Designing a nanobody against a putative acyl carrier protein

The target is a putative acyl carrier protein from Bacillota, or possibly one domain of it. Its site is mostly helical, with hydrophobic side chains set among acidic and polar ones.

Target: MENKEKVREIVEEIVEMEDFADDAKFIELFEFDSMLILELVSQLERTFNIVIPEEEYPNLQSLNDIYRVIDQQLSA

Starting nanobody: QVQLVESGGGLAQAGGSLRLSCAASGRLADNNIVAWFRQPPGKEREFVAAGLRSRTYAYYADSVKGRFTISRDNAKNTVYLQMNSLKPEDTAVYYCAADGGGRRSARDDFDYWGQGTQVTVSS

In silico complex, binder last:
Amino acid sequence: MENKEKVREIVEEIVEMEDFADDAKFIELFEFDSMLILELVSQLERTFNIVIPEEEYPNLQSLNDIYRVIDQQLSA
Amino acid sequence: QVQLVESGGGLAQAGGSLRLSCAASGRLADNNIVAWFRQPPGKEREFVAAGLRSRTYAYYADSVKGRFTISRDNAKNTVYLQMNSLKPEDTAVYYCAADGGGRRSARDDFDYWGQGTQVTVSS
Repeated sequence: MENKEKVREIVEEIVEMEDFADDAKFIELFEFDSMLILELVSQLERTFNIVIPEEEYPNLQSLNDIYRVIDQQLSA
Repeated sequence: QVQLVESGGGLAQAGGSLRLSCAASGRLADNNIVAWFRQPPGKEREFVAAGLRSRTYAYYADSVKGRFTISRDNAKNTVYLQMNSLKPEDTAVYYCAADGGGRRSARDDFDYWGQGTQVTVSS
């Protein structure tokens, strides 16, 4: 719960948009490119003190996807 | 406090190659973003390429994809821009930029900037 709130805050700050559903695909909401992936990874790793494997970068397509990846790295 | 210094610019012929270096003094985290920008004569500064300081994943402007490659030497705290198949339109002052981990208000609003290095490509 607290992690989901932190993830949403990070994403909302980066994209300057609020109130989208957890399962909404980023590419359908806003211009989503590799630069946004770099910004997401930079902020998520710093916030959660984790390392996201590079093979996961293409998978960061929605809040739900990010929750899953964050949970996986925190459990490792 | 981070200082960035670009080097490796100069004169090249069309079709030639140059490698730019961006050396950082001070500490950048492995997941800080490092980017290259350029400002052609009489034009606005434009994005060229970006990656994380110590990762292979990178993003390139369409105009340079397949010709330019970011690489890194983490031991030297240095990021490189390999520029192949150079064209006269690549002529510009090239800048290295890095974030310190803060939120940016624009994609080119980085925390640290180098002073730039001139690249001139003759036809």

Numbering runs sequentially along each chain rather than by an antibody scheme, and every swap is in the binder. All structures and binding outcomes here come from computation, not measurement.

1. Does predicted binding rise after A50V and R55I in CDR2? No, it falls sharply, and no reliable complex emerges. A50 only grazes target M35 and L38, but R55 forms a salt bridge with target E45 and a hydrogen bond with target Y57. Isoleucine can make neither, a plausible cause, though valine may contribute.

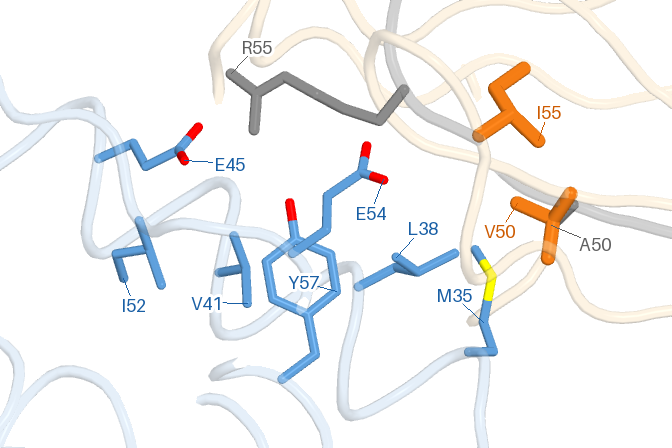
R55I and A50V near target M35, L38, E45 and Y57, with old side chains gray, new ones orange and target residues blue. These views use one predicted model apiece and draw its polar contacts as dashes; the text follows the consensus of the predictions, so the two can differ.

2. Do N31T in CDR1 and G51Y and L52W in CDR2 reduce the modelled hold on the target? Yes, greatly, leaving the placement uncertain. N31 hydrogen-bonds to target S42 and E45, G51 skims target L38, and L52 rests against target L38, V41 and Y57. Two large rings may overcrowd this patch.

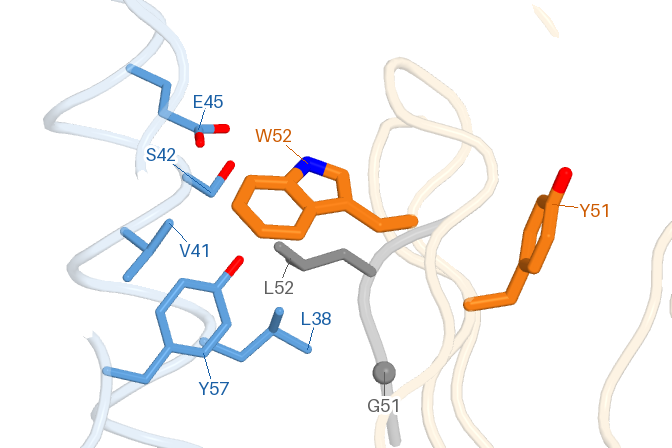
L52W and G51Y beside target L38, V41 and Y57.

3. Do A50E in CDR2 and G101D in CDR3 weaken predicted binding? Yes, they do. E50 leans on target L38, a poor partner for a charge. D101 loses glycine's backbone hydrogen bonds to target Q43 and R46, though binder G100 picks up R46. Binder Y57 also loses its bonds to target S34 and E54. Extra acid probably suits this acidic surface badly.

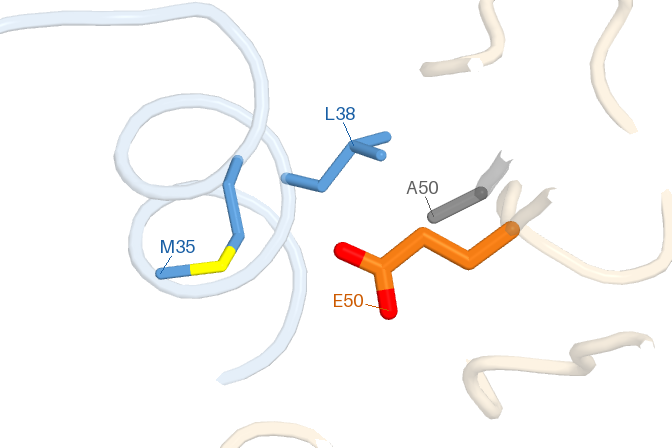
A50E beside target M35 and L38.

4. Would Y57L in CDR2, with R103Q and S105Y in CDR3, weaken or strengthen the predicted grip? They weaken it. L57 still meets target I37, L38 and Y57 but drops the hydrogen bonds to S34 and E54. Q103 gives up a salt bridge with target E16, and position 105 has no lasting contact either way. These contacts do not single out a cause.

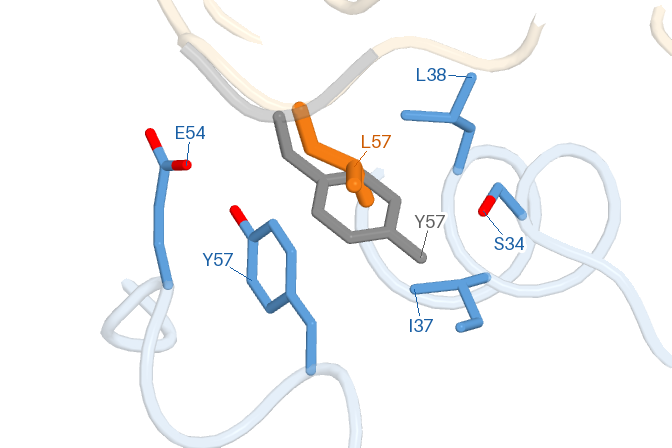
Y57L among target S34, I37, L38, E54 and Y57.

5. Does computed binding rise after N31G in CDR1 and Y59L in CDR2? No, it drops steeply, and the mutant cannot be placed dependably. Glycine removes the side chain that meets target E45, while leaving the backbone freer. Y59 lies along target D33, S34 and M35, a partly polar edge that may suit leucine poorly.

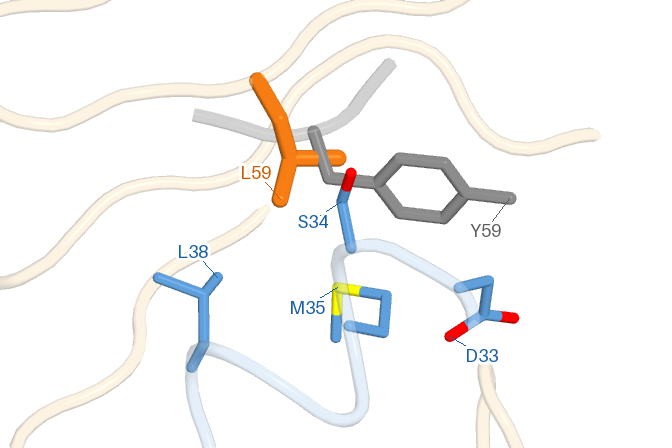
Y59L beside target D33, S34 and M35.

6. Do I33L in CDR1, Y59S in CDR2 and R104K in CDR3 reduce the predicted hold? No, it becomes firmer, and this mutant becomes the best design so far. Small, polar S59 hydrogen-bonds to target S34 while staying against M35. L33 keeps mainly target L38, and K104 lets go of target E39. Binder R107 takes over that salt bridge, R103 forms one with target E13, and framework F47 reaches target M35. The gain may come from this rearrangement as a whole.

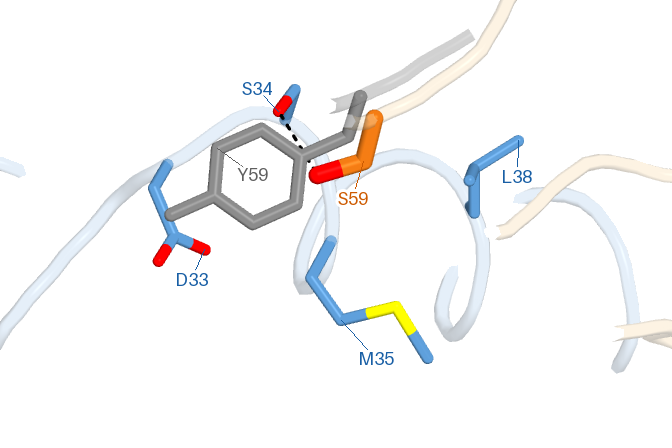
Y59S beside target D33, S34 and M35.

7. Do G51P, R55F and A58H in CDR2 weaken predicted binding? Yes, severely, with no trustworthy arrangement found. G51 and A58 hardly meet the target, but proline could distort the loop. Phenylalanine, like isoleucine earlier, cannot replace R55's salt bridge with target E45.

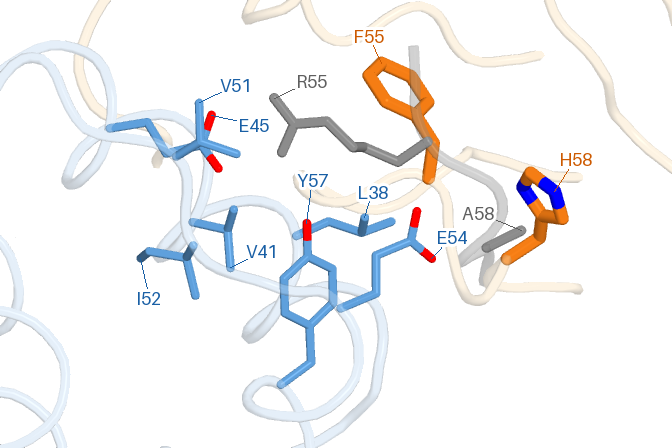
R55F and A58H near target L38, E45, E54 and Y57, with the mutant overlaid on the earlier design's pose.

8. Would N31K in CDR1, with G51I and Y57M in CDR2, weaken or strengthen the modelled grip? They weaken it greatly, and the binder's position becomes unclear. The swaps replace N31's partnership with target E45 and the tyrosine ring against target I37 and L38. Every replacement of G51 has accompanied a collapse, suggesting little room there, though none is tested alone.

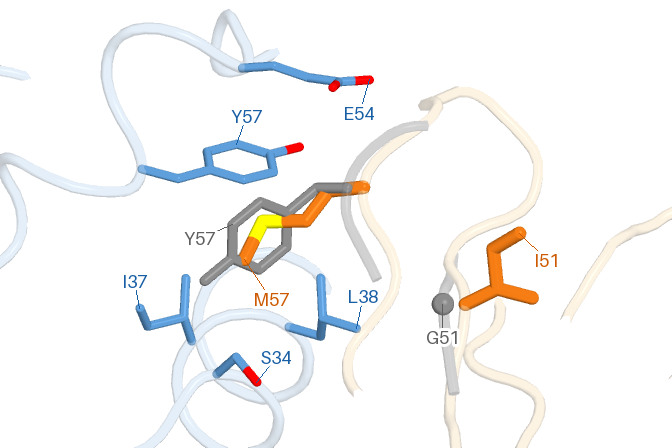
Y57M and G51I near target S34, I37, L38 and Y57.

9. Does predicted binding rise after L52S and Y57S in CDR2? No, it falls a long way, without a credible complex. Binder L52 covers target L38 and V41, and binder Y57 covers target I37 and L38. Two serines probably leave too much of this hydrophobic patch bare.

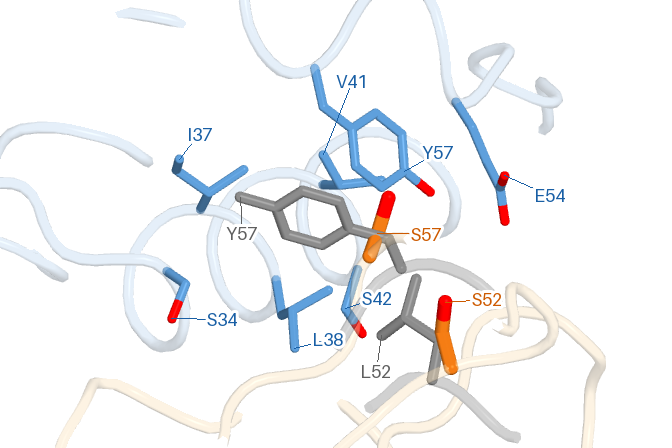
Y57S and L52S facing target I37, L38, V41 and Y57.

10. Do L33D in CDR1, S59T in CDR2 and G101I in CDR3 reduce the expected hold? Yes, drastically, and no convincing placement remains. Aspartate puts a charge where leucine meets target L38, close to acidic E39. Branched side chains might also crowd S59's bond to target S34, or the spot where G101 brushes target Q43 and R46.

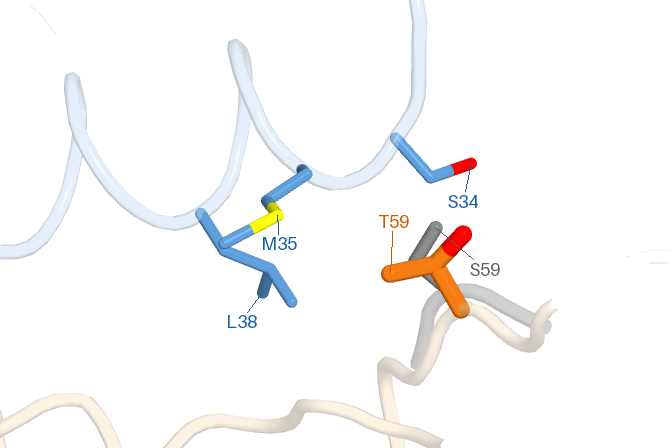
S59T beside target S34, M35 and L38.

11. Do N32Q and L33I in CDR1 weaken predicted binding? No, it looks about the same, so neither is kept. The longer Q32 reaches target R46, and I33 spreads from target L38 onto M35, E39 and S42. Binder R107 loses its salt bridge with target E39, perhaps offsetting those gains.

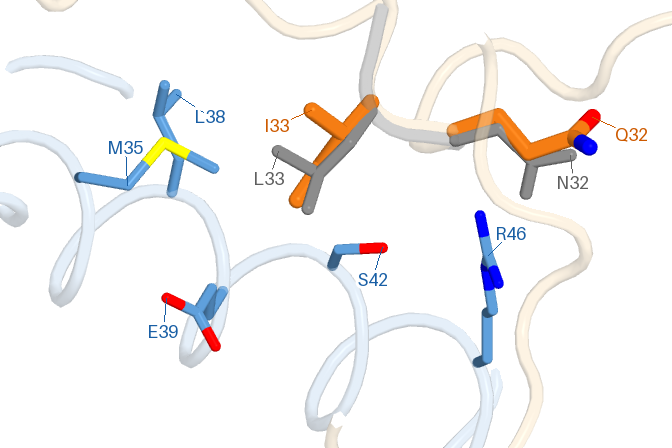
L33I and N32Q along target M35, L38, E39, S42 and R46.

12. Would L33W in CDR1 and L52D in CDR2 weaken or strengthen the computed grip? They weaken it severely, leaving the complex unresolved. Both leucines sit against target L38, and L52 also meets target V41. Tryptophan may be too bulky, and aspartate is costly to bury against hydrocarbon.

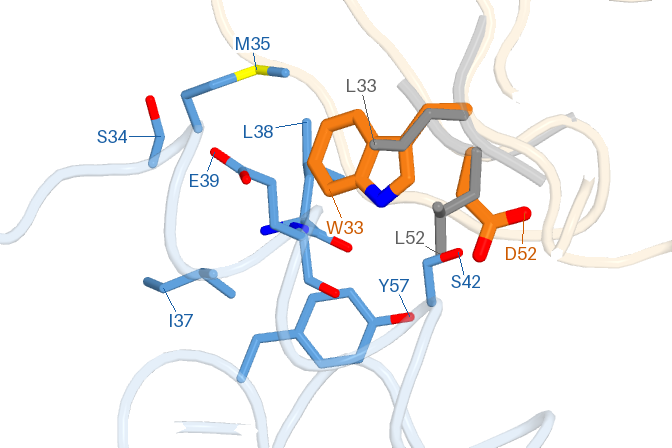
L33W and L52D near target M35, L38, E39 and S42, with the mutant superimposed on the earlier design's pose.

13. Does predicted binding rise after R53F in CDR2 and D108Y in CDR3? Yes, it rises, and both swaps join the best design so far. Neither original residue has a lasting target contact, nor does F53. Y108 settles against target M35, which binder R107 leaves, and makes a backbone hydrogen bond with target E39. Binder D99 and G102 gain bonds to target S42 and Q43, and K104 reaches target I14. Trading an acid for a ring beside methionine plausibly helps, though R53F may share the credit.

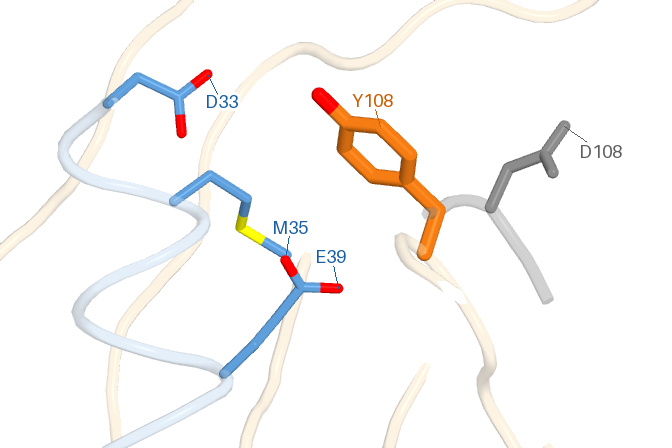
D108Y beside target D33, M35 and E39.

14. Do N32Q in CDR1 and Y57A in CDR2 reduce the predicted hold? No, it is essentially unaffected, and the swaps are left behind. Q32, like N32, only brushes target S42 and R46. A57 gives up target S34, I37 and L38 but keeps target Y57 and the backbone bond to E54, so the ring appears dispensable here.

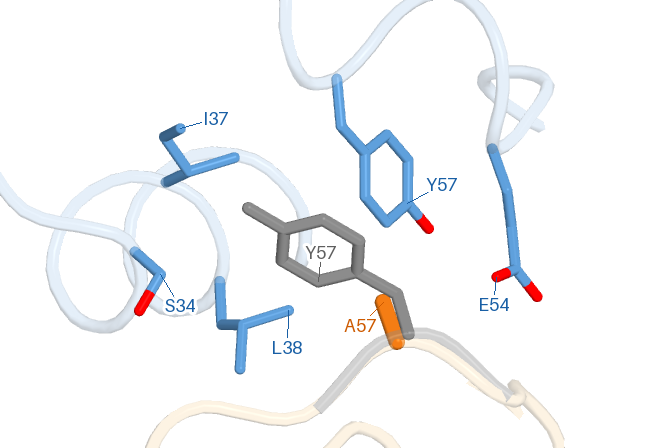
Y57A facing target S34, I37, L38, E54 and Y57.

15. Do Y57T in CDR2 and R103T in CDR3 weaken modelled binding? No, they strengthen it, and this mutant is now the best design so far. T57 sheds the ring's contacts with target S34, I37 and L38, but keeps target Y57 and adds a side-chain hydrogen bond to E54 alongside the backbone one. T103 loses the salt bridge with target E13. The new hydroxyl bond is a likely benefit, though the swaps are not separated.

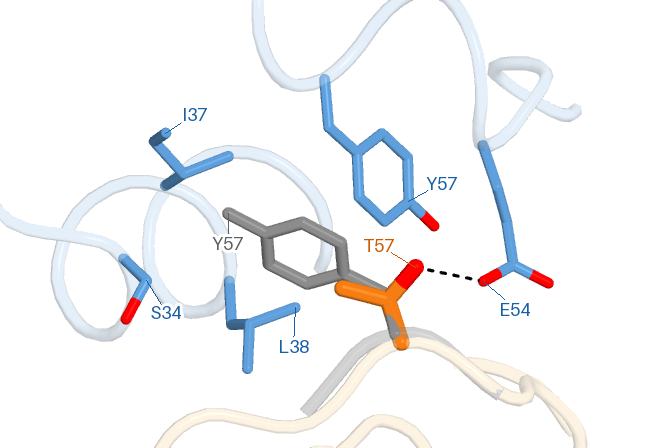
Y57T beside target L38, E54 and Y57.

16. Would N32Q in CDR1, T57A in CDR2 and A106R in CDR3 weaken or strengthen the predicted grip? They weaken it, so none is kept. A57 loses the hydroxyl bond to target E54, while Q32 stays peripheral. R106 gains a salt bridge with target E16, but binder K104 slips off target I14 and E39. The losses apparently outweigh the new charge pair.

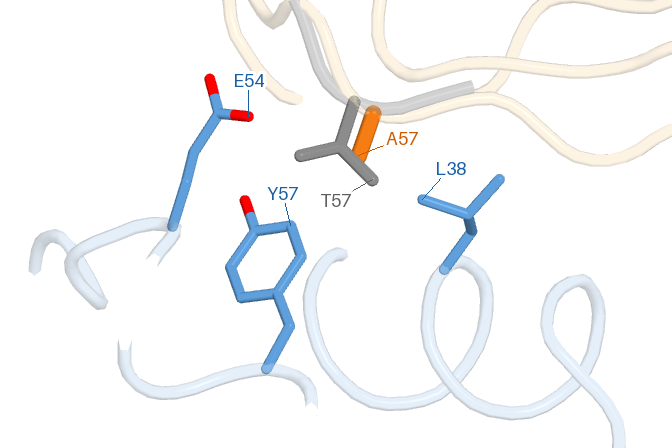
T57A beside target L38, E54 and Y57.

17. Does predicted binding rise after T56Y and T57A in CDR2? No, it falls, and both threonines stay. Each position keeps its backbone hydrogen bond to target E54 but loses its side-chain bond. Both mutants carrying T57A fare worse, which fits the idea that a short hydroxyl suits this carboxylate.

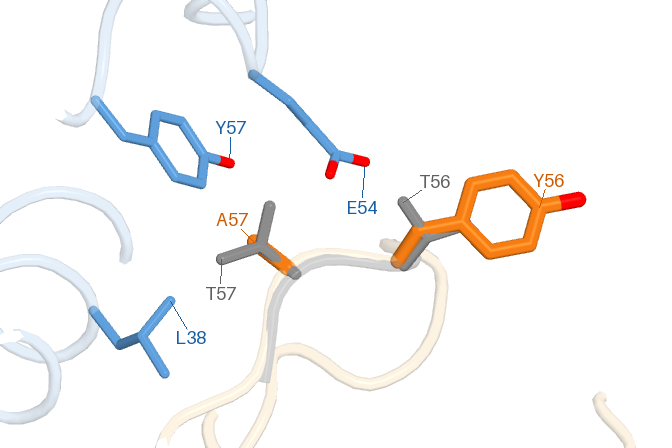
T57A and T56Y near target L38, E54 and Y57.

The best design overall is mutant 15, carrying I33L, R53F, Y57T, Y59S, R103T, R104K and D108Y. It is predicted to bind far better than the start, with a confidently modelled interface.

Final nanobody: QVQLVESGGGLAQAGGSLRLSCAASGRLADNNLVAWFRQPPGKEREFVAAGLFSRTTASYADSVKGRFTISRDNAKNTVYLQMNSLKPEDTAVYYCAADGGGTKSARYDFDYWGQGTQVTVSS

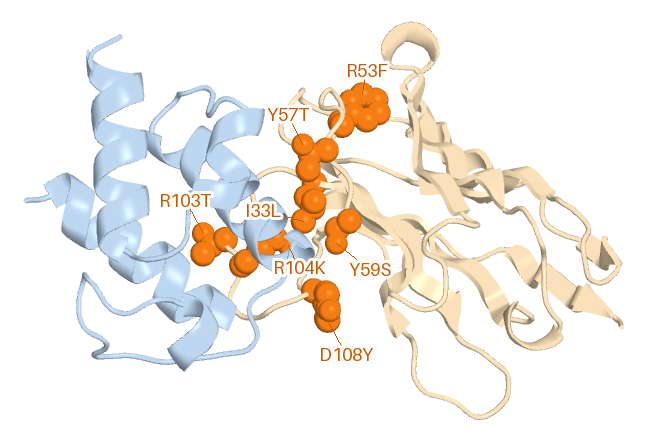
The final complex, with the target pale blue, the binder pale orange and side chains that differ from the start as orange spheres.

What does this target want from a binder? The predictions favor hydrophobic cover for the middle of the site: leucine or isoleucine at binder 33 against target L38, leucine at 52 against target V41, and binder F47, Y108 and F110 around target M35. Around that, they favor well-placed polar partners: binder N31 and R55 for target E45, T56 and T57 for target E54, S59 for target S34, D99 for target S42 and R46, and R107 for target D33 and E39.

They disfavor acids or tryptophan at binder 33 and 52, acid at 50, larger residues at 51 and 101, and replacing N31 or R55. Since every mutant combines swaps, these single-position lessons remain inferences.